# Mutating a nanobody against an Algoriphagus helix-turn-helix protein

How does a binder cover leucines and isoleucines that sit among lysines and glutamates? Burying hydrophobic surface is favorable, but stripping water from a nearby charge is costly unless a partner replaces it. A nanobody faces this problem on our target, a helix-turn-helix protein from Algoriphagus.

Target: MNHFILTESKRIEEIQTKLVQIESILLQTKTGLPNLLRTSEIKKILKIKDSTLATLRSNGTLPFVKIAGTIYYREEDIQNLIEKNYSGNDN

Starting nanobody: DVQLVESGGGLVQPGGSLRLSCAYSGSISSIANMDWYRQAPGKERELVAGILVPKSGGADSTNYADSVKGRFTISRDSAKNTVYLQMNSLKPEDTAVYYCNAVTLSRGRVTDYWGQGTQVTVSS

Folding the sequences together gives this model.
């Protein structure tokens, strides 16, 4: 069994995967793409129900980006919502 | 990192009052939200009250669980870096360990920090 050869091949593959991930992060930084948050992170901050969040999306109060079926929010837009003294009345 | 220290818990009779304090320190400029949670024995931790903290220094926004509305008041003294929970008209079902929580938002990262908790016991 070529255990050492198989182990080295796996390590090289892991390094290549991490390099692709690092490149993707650096590209996002260079393009000036905004810092994006997911629904779970938003709910930690705002402490609102899913129905309230959906209302904020549908009425345009909270902008969002949908990528491959997943909803993301820009950090800037969350900070702006906090600055406007948002109250989640359905809490 | 954010450090949180709760105090003010204790034993109180039904109908009584307590005021909990949560002193916060460290990298506090990124704090976007501060909350009180509680956990009774054998139950899941539940949100009690929270404060949204605007970066501009404008007015805080508060929210409450239905079970404590009208009885509990959350407030923040930014000069003392302390969040308070005033608990009035206490009931046996308010018995729990109360935890302070802070949520930071900076550079696309959301991190939460927890205190050690303070015991509140409402009993005859």
């Amino acid at each position: 069994m070529n255990h050492f050869i198989l182990t080295e091949s796996k390590r090289i593959e892991e390094i290549q995967t991490k390099l692709v991930q690092i490149e993707s992060i650096l590209l996002q930084t260079k393009t000036g793409l905004p810092n994006l948050l997911r629904t779970s992170e938003i709910k930690k901050i705002l402490k609102i129900k899913d129905s309230t969040l959906a209302t904020l999306r549908s009425n345009g109060t909270l902008p969002f980006v949908k990528i491959a079926g997943t909803i993301y929010y820009r950090e800037e837009d969350i900070q702006n919502l906090i600055e406007k003294n948002y109250s989640g009345n359905d809490n | 990192d954010v450090q949180l220290v709760e105090s003010g818990g204790g034993l109180v009779q039904p109908g009584g009052s307590l005021r909990l304090s949560c002193a916060y320190s460290g990298s506090i400029s990124s704090i976007a939200n501060m909350d009180w949670y509680r956990q009774a024995p054998g139950k899941e931790r539940e949100l009690v009250a929270g404060i949204l903290v605007p970066k501009s220094g404008g007015a805080d926004s508060t929210n409450y669980a239905d079970s404590v509305k009208g009885r509990f008041t959350i407030s923040r003294d930014s000069a003392k870096n302390t969040v308070y929970l005033q608990m009035n008209s206490l009931k046996p079902e308010d018995t729990a360990v109360y935890y302070c929580n802070a949520v930071t938002l900076s550079r696309g990262r959301v991190t939460d920090y927890w205190g050690q908790g303070t015991q509140v016991t409402v009993s005859s």

All structures and effects here are computational predictions, judged at the binding interface, and none is measured. Nanobody numbering is sequential along the chain.

The site includes helical target residues K44, I45, L46, E75, I78, Q79, I82 and E83, along with loop residues N35, L37 and K47. Each variant is built on the best design so far, called the reference, and compared with it. Mutations are always in the binder.

1. The binder bearing V103->E is predicted to stick to the target far worse than the reference. In CDR3, V103 rests against target K44 and I45. A glutamate might pair with the lysine, but it would also press a charge against the isoleucine. That cost may be why the variant finds no reliable binding position. V103 stays.

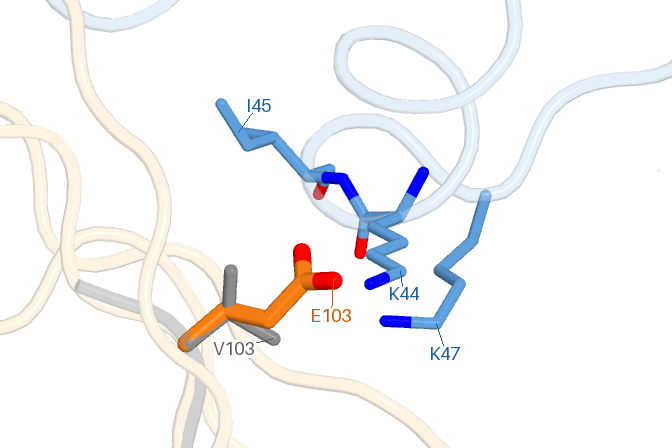
V103->E laid onto the earlier pose near target K44, I45 and K47, with the old side chain gray, the new one orange and target residues blue. These views use one predicted model apiece and draw its polar contacts as dashes; some don't hold up in repeat predictions, and the text doesn't count them.

2. The predicted consequence of S56->T with L105->I is weaker binding. S56 in CDR2 hydrogen-bonds to target E83 through backbone and side chain, while L105 in CDR3 nestles among target L37, I45, E75, I78 and Q79. Both replacements keep the chemistry but branch next to the backbone, which could spoil a close fit. The variant's placement is uncertain and either mutation could be responsible. Neither is kept.

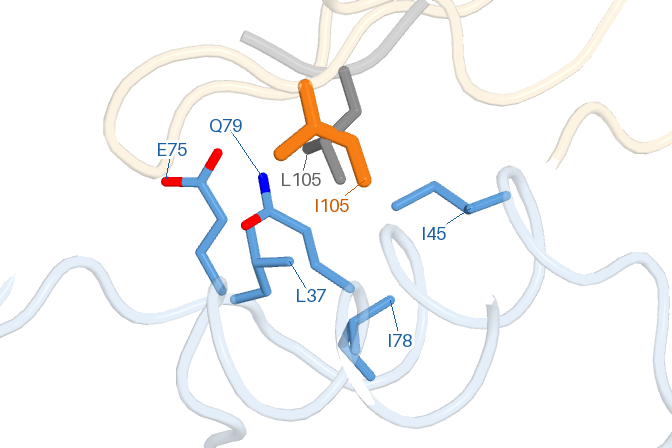
L105->I among target L37, I45, E75, I78 and Q79.

3. For P54->N, the computed verdict is an impaired binder. P54 in CDR2 lies against target I82 and E83, and with asparagine no dependable pose emerges. A polar amide is plausibly a poorer cover for I82 than proline's hydrocarbon ring. The reference is unchanged.

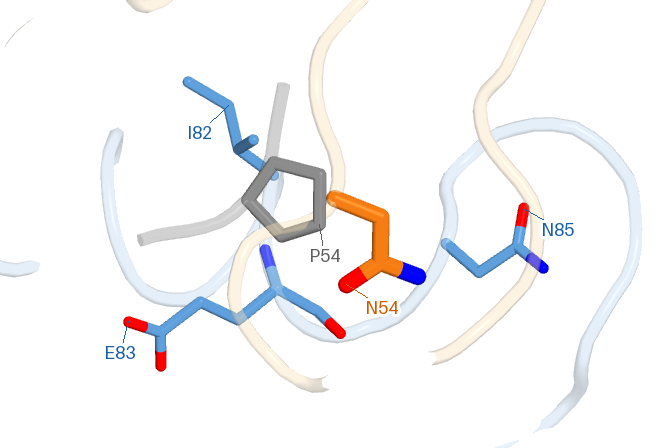
P54->N near target I82, E83 and N85.

4. Should the binder carry S106->M and D112->E, its predicted affinity holds about steady. These CDR3 positions only graze target E75 and K44, respectively, both before and after mutation. The longer side chains find no new grip, which suggests that both sit at the rim of the interface. Neither is carried forward.

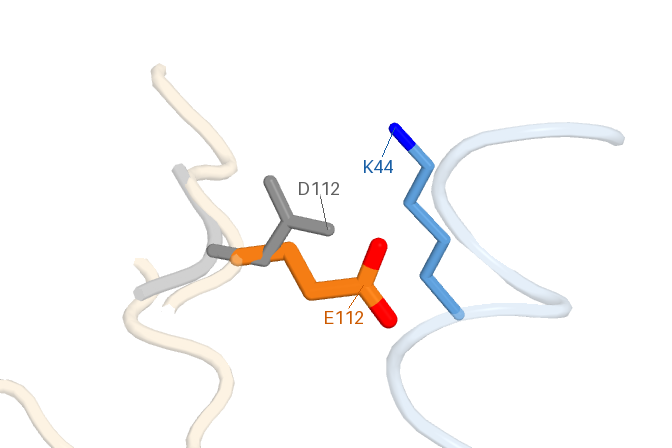
D112->E beside target K44.

5. If P54->T and N101->E are introduced, binding is predicted to improve. In CDR3, N101 hardly reaches target K47, whereas E101 forms a salt bridge with it. T54 keeps proline's contacts with target I82 and E83, perhaps because it offers a methyl group that asparagine lacks. Binder L52 also gains contact with I82, while binder N33 loses its hydrogen bond to K47 and binder K55 leaves target Q79. The salt bridge is an attractive explanation, but the mutations are not tested apart. Both enter the reference.

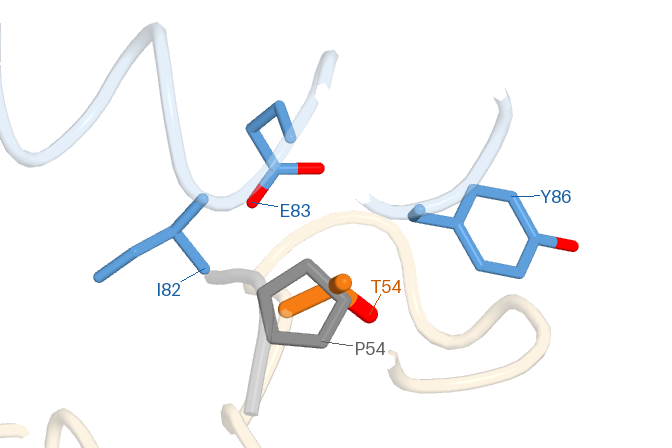
P54->T near target I82, E83 and Y86.

6. With A32->W, the binder is expected to hold the target far less well than the reference. A32 in CDR1 lightly touches target I45 and I82. Hydrophobic neighbors might seem to invite a larger side chain, but the variant has no trustworthy docked position. A light contact need not mean spare room, and the indole probably does not fit. A32 stays.

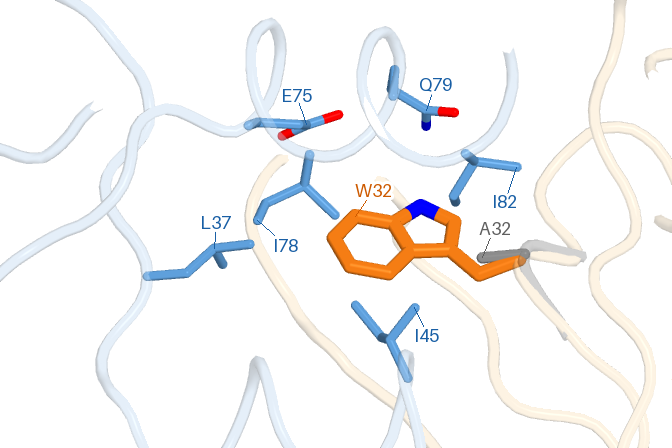
A32->W laid onto the earlier pose among target L37, I45, E75, I78, Q79 and I82.

7. The modelled consequence of D35->N with K55->H is weakened binding. D35 in CDR1 lies against target K47 and forms a salt bridge with it, while neutral N35 only brushes it. In CDR2, H55 keeps the backbone hydrogen bond to target E83, though it gives up lysine's full positive charge. Binder Y37 trades packing against K47 for a hydrogen bond, and binder N33 gains one to the target K44 backbone, but binder L52 comes away from target I45 and I82. The lost hydrophobic contact may matter as much as either charge. Both mutations are dropped.

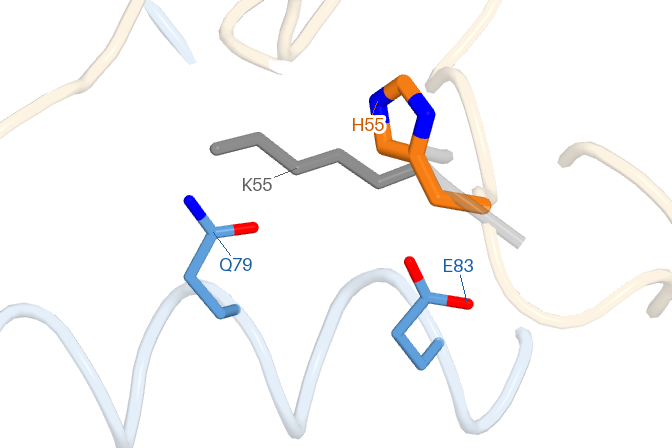
K55->H near target Q79 and E83.

8. For S106->Y with R107->L, the predicted verdict is a roughly equivalent binder. Y106 skims target E75 just as serine does, and L107 retains arginine's backbone hydrogen bond to E75. A bond made by the main chain can survive a very different side chain, which probably explains the tolerance at this part of CDR3. The reference keeps S106 and R107.

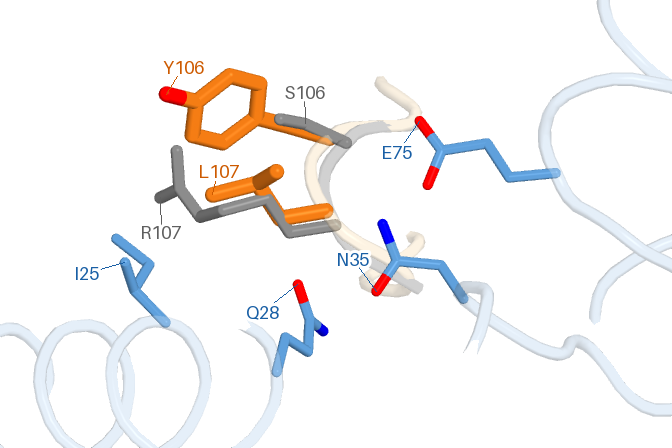
R107->L and S106->Y near target I25, Q28, N35 and E75, with the old binder laid onto the new pose.

9. Should the binder carry D35->Y and A59->I, its predicted affinity falls sharply. A59 in CDR2 has no lasting target contact, whereas D35 sits against target K47. Tyrosine removes that salt bridge and adds a large ring that may crowd the lysine. With no credible pose to inspect, an indirect effect of I59 cannot be excluded. Neither is kept.

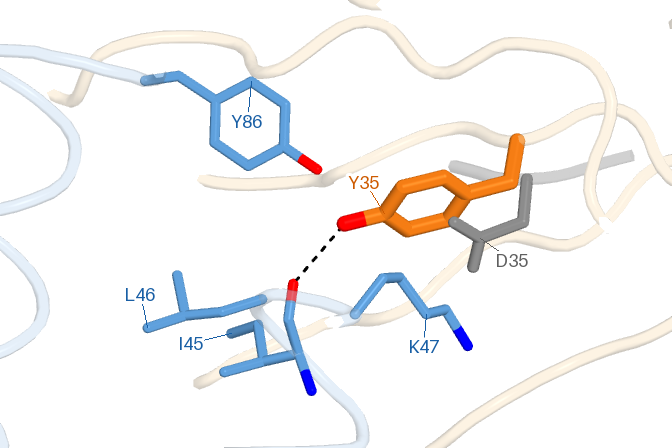
D35->Y near target I45, L46, K47 and Y86.

10. If L105->F and S106->E are introduced, binding is predicted to weaken greatly. The variant cannot be placed with confidence. A rigid phenyl ring may not fit where L105 meets target L37, I45 and I78, and E106 would bring a negative charge near target E75. Position 106 tolerates methionine and tyrosine, but neither tests charge, so both explanations remain open. The reference stands.

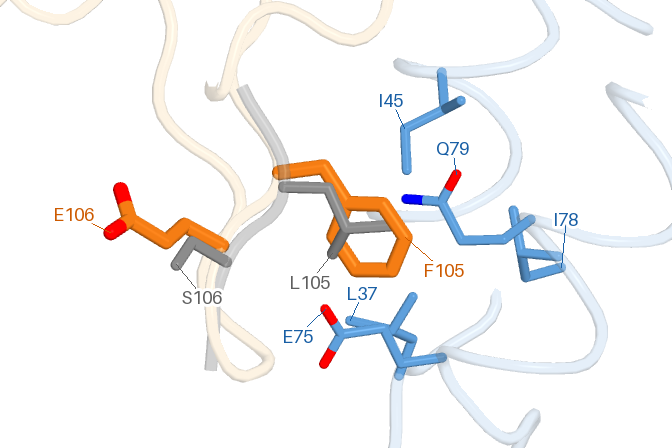
L105->F and S106->E near target L37, I45, E75, I78 and Q79.

11. The binder bearing V53->A and R107->L is modelled as sticking far worse than the reference. V53 in CDR2 makes only slight contact with target I82, R107 bonds to target E75 through its backbone, and the variant has no convincing pose. Because R107->L is tolerated in variant 8, albeit with a different partner, suspicion falls on V53->A. Its small target contact does not explain so large a loss, and valine may instead support the loop's shape. Both are discarded.

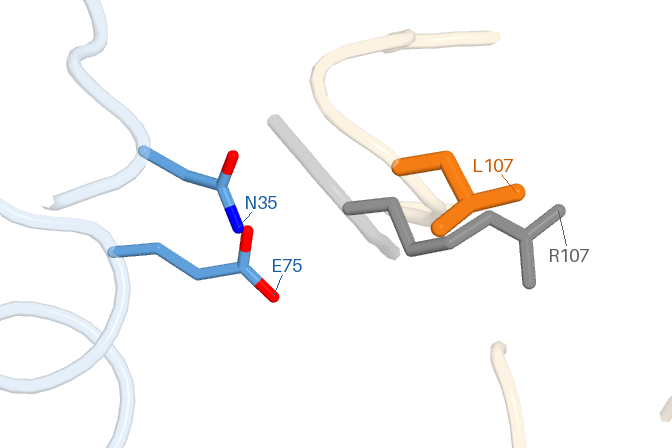
R107->L laid onto the earlier pose near target N35 and E75.

12. The predicted consequence of N33->V with G108->N is much weaker binding. N33 in CDR1 touches target I45 and hydrogen-bonds to its backbone, a bond that valine's side chain cannot make. G108 in CDR3 bonds to target E75 through its own backbone, possibly in a turn with little room for a side chain. Either change could explain why no reliable pose is found, and neither is retained.

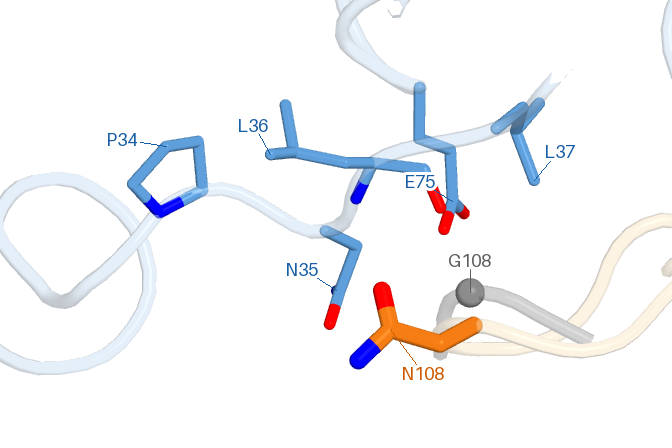
G108->N laid onto the earlier pose near target P34, N35, L36, L37 and E75.

13. For N33->S, the computed verdict is an improved binder. Serine preserves both the contact with target I45 and the hydrogen bond to its backbone. The gain belongs to this single mutation, although the unchanged contacts do not explain it. A compact hydroxyl may make the same bond with less crowding than an amide. S33 joins the reference.

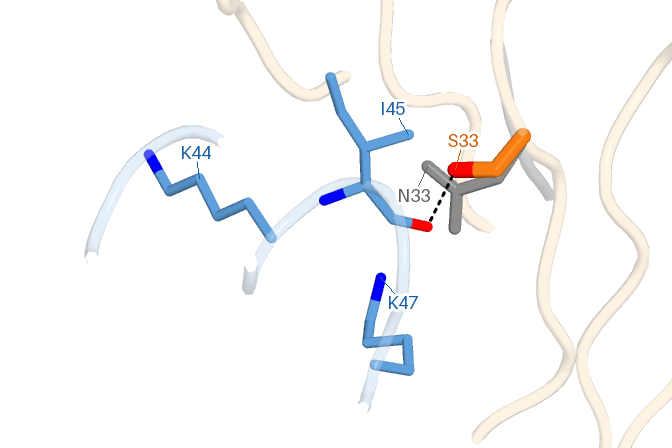
N33->S near target K44, I45 and K47.

14. Should the binder carry R107->D and G108->L, its expected affinity drops steeply. Both original residues hydrogen-bond to target E75 through their backbones, and the variant lacks a dependable pose. Aspartate could repel E75, while leucine could distort the turn. Together with variant 12, this suggests a need for glycine at 108, though neither variant isolates it. The reference is unchanged.

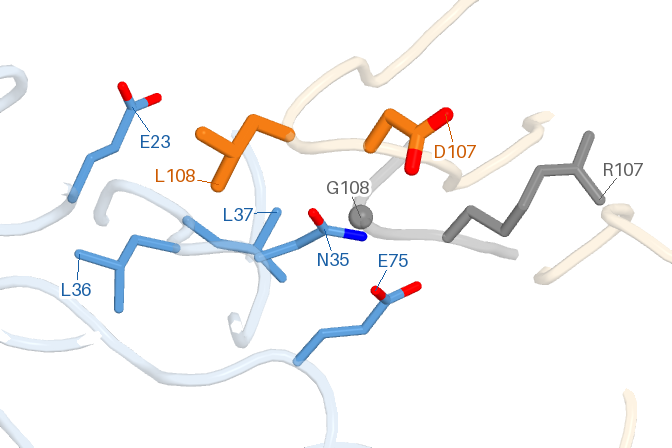
G108->L and R107->D near target E23, N35, L36, L37 and E75.

15. If D35->G and L105->M are introduced, binding is predicted to improve. M105 meets the same target residues as leucine (L37, I45, E75, I78 and Q79), and its flexible, unbranched chain may fit them more closely. G35 gives up the salt bridge and scarcely touches target K47, but binder E101 still pairs with that lysine. In the framework, Y37 switches from packing against K47 to hydrogen-bonding with it, and N63 gains a bond to its backbone. Binder K55 regains target Q79. The D35 salt bridge is therefore dispensable here, and glycine may leave room that asparagine and tyrosine do not. Credit cannot be divided between the mutations, and both are kept.

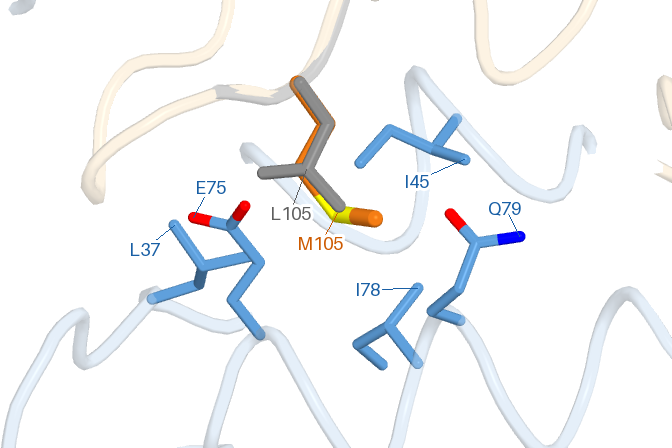
L105->M among target L37, I45, E75, I78 and Q79, with the old binder laid onto the new pose.

16. With S33->N and S56->R, the binder is predicted to stick less well than the reference. N33 keeps its hold on target I45 and adds hydrogen bonds to target K47 and the K44 backbone. R56 keeps the backbone bond to target E83 and gains one to target N80, but its side chain lies against E83 without serine's hydrogen bond. Elsewhere, binder V103 loses contact with I45, K55 with Q79, and N63 with the K47 backbone. The new bonds apparently do not repay these losses. Undoing the gain of variant 13 may account for part of the decline, so the effect of R56 is uncertain. Neither is kept.

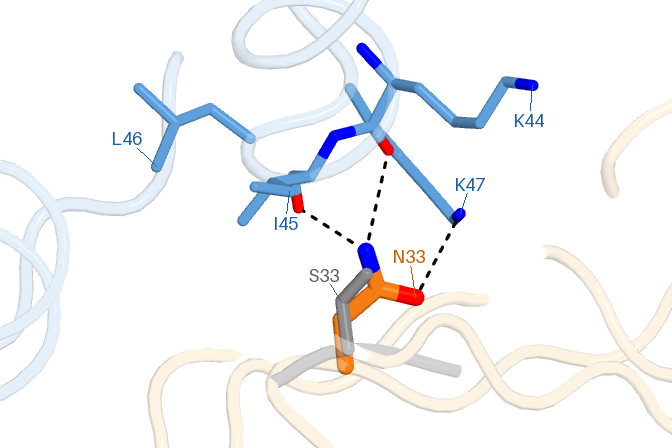
S33->N near target K44, I45, L46 and K47.

The best design is variant 15, carrying N33->S, D35->G, P54->T, N101->E and L105->M. Its modelled interface is confident, and it is predicted to bind far better than the starting nanobody.

Final nanobody: DVQLVESGGGLVQPGGSLRLSCAYSGSISSIASMGWYRQAPGKERELVAGILVTKSGGADSTNYADSVKGRFTISRDSAKNTVYLQMNSLKPEDTAVYYCEAVTMSRGRVTDYWGQGTQVTVSS

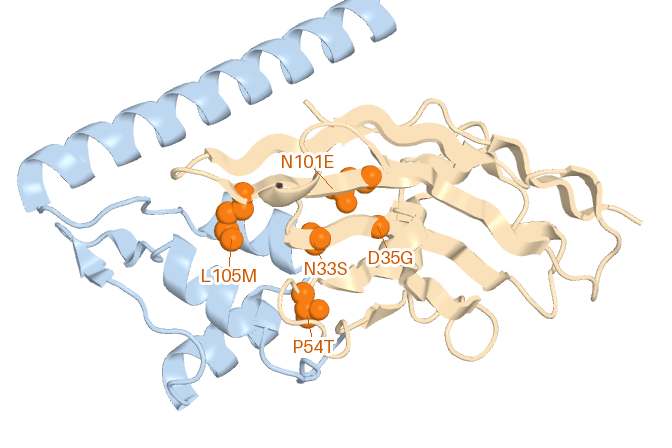
The whole final complex, with the target pale blue, the binder pale orange and side chains that differ from the start as orange spheres.

For this target, the predictions favor covering the hydrophobic residues with modestly sized side chains. Binder M105 lies against target L37, I45 and I78, with V103 and V110 also covering I45, while binder L52 and T54 cover target I82.

They also favor well-placed polar partners around that patch. Target K47 takes a salt bridge from binder E101 and hydrogen bonds from Y37 and N63, with glycine at binder position 35. Target K44 pairs with binder D112. Small hydroxyl side chains suit binder positions 33 and 56, facing the target I45 backbone and E83. Target E75 is held by the backbone of binder R107 and G108, and the side chains at 106 and 107 have some freedom.

The clearest things to avoid are a negative charge at binder position 103, a bulky ring at 32 and asparagine at 54. Paired mutations argue more tentatively against aromatics at 35 or 105, isoleucine at 105, valine at 33, shrinking V53, replacing G108, and placing acidic side chains near target E75.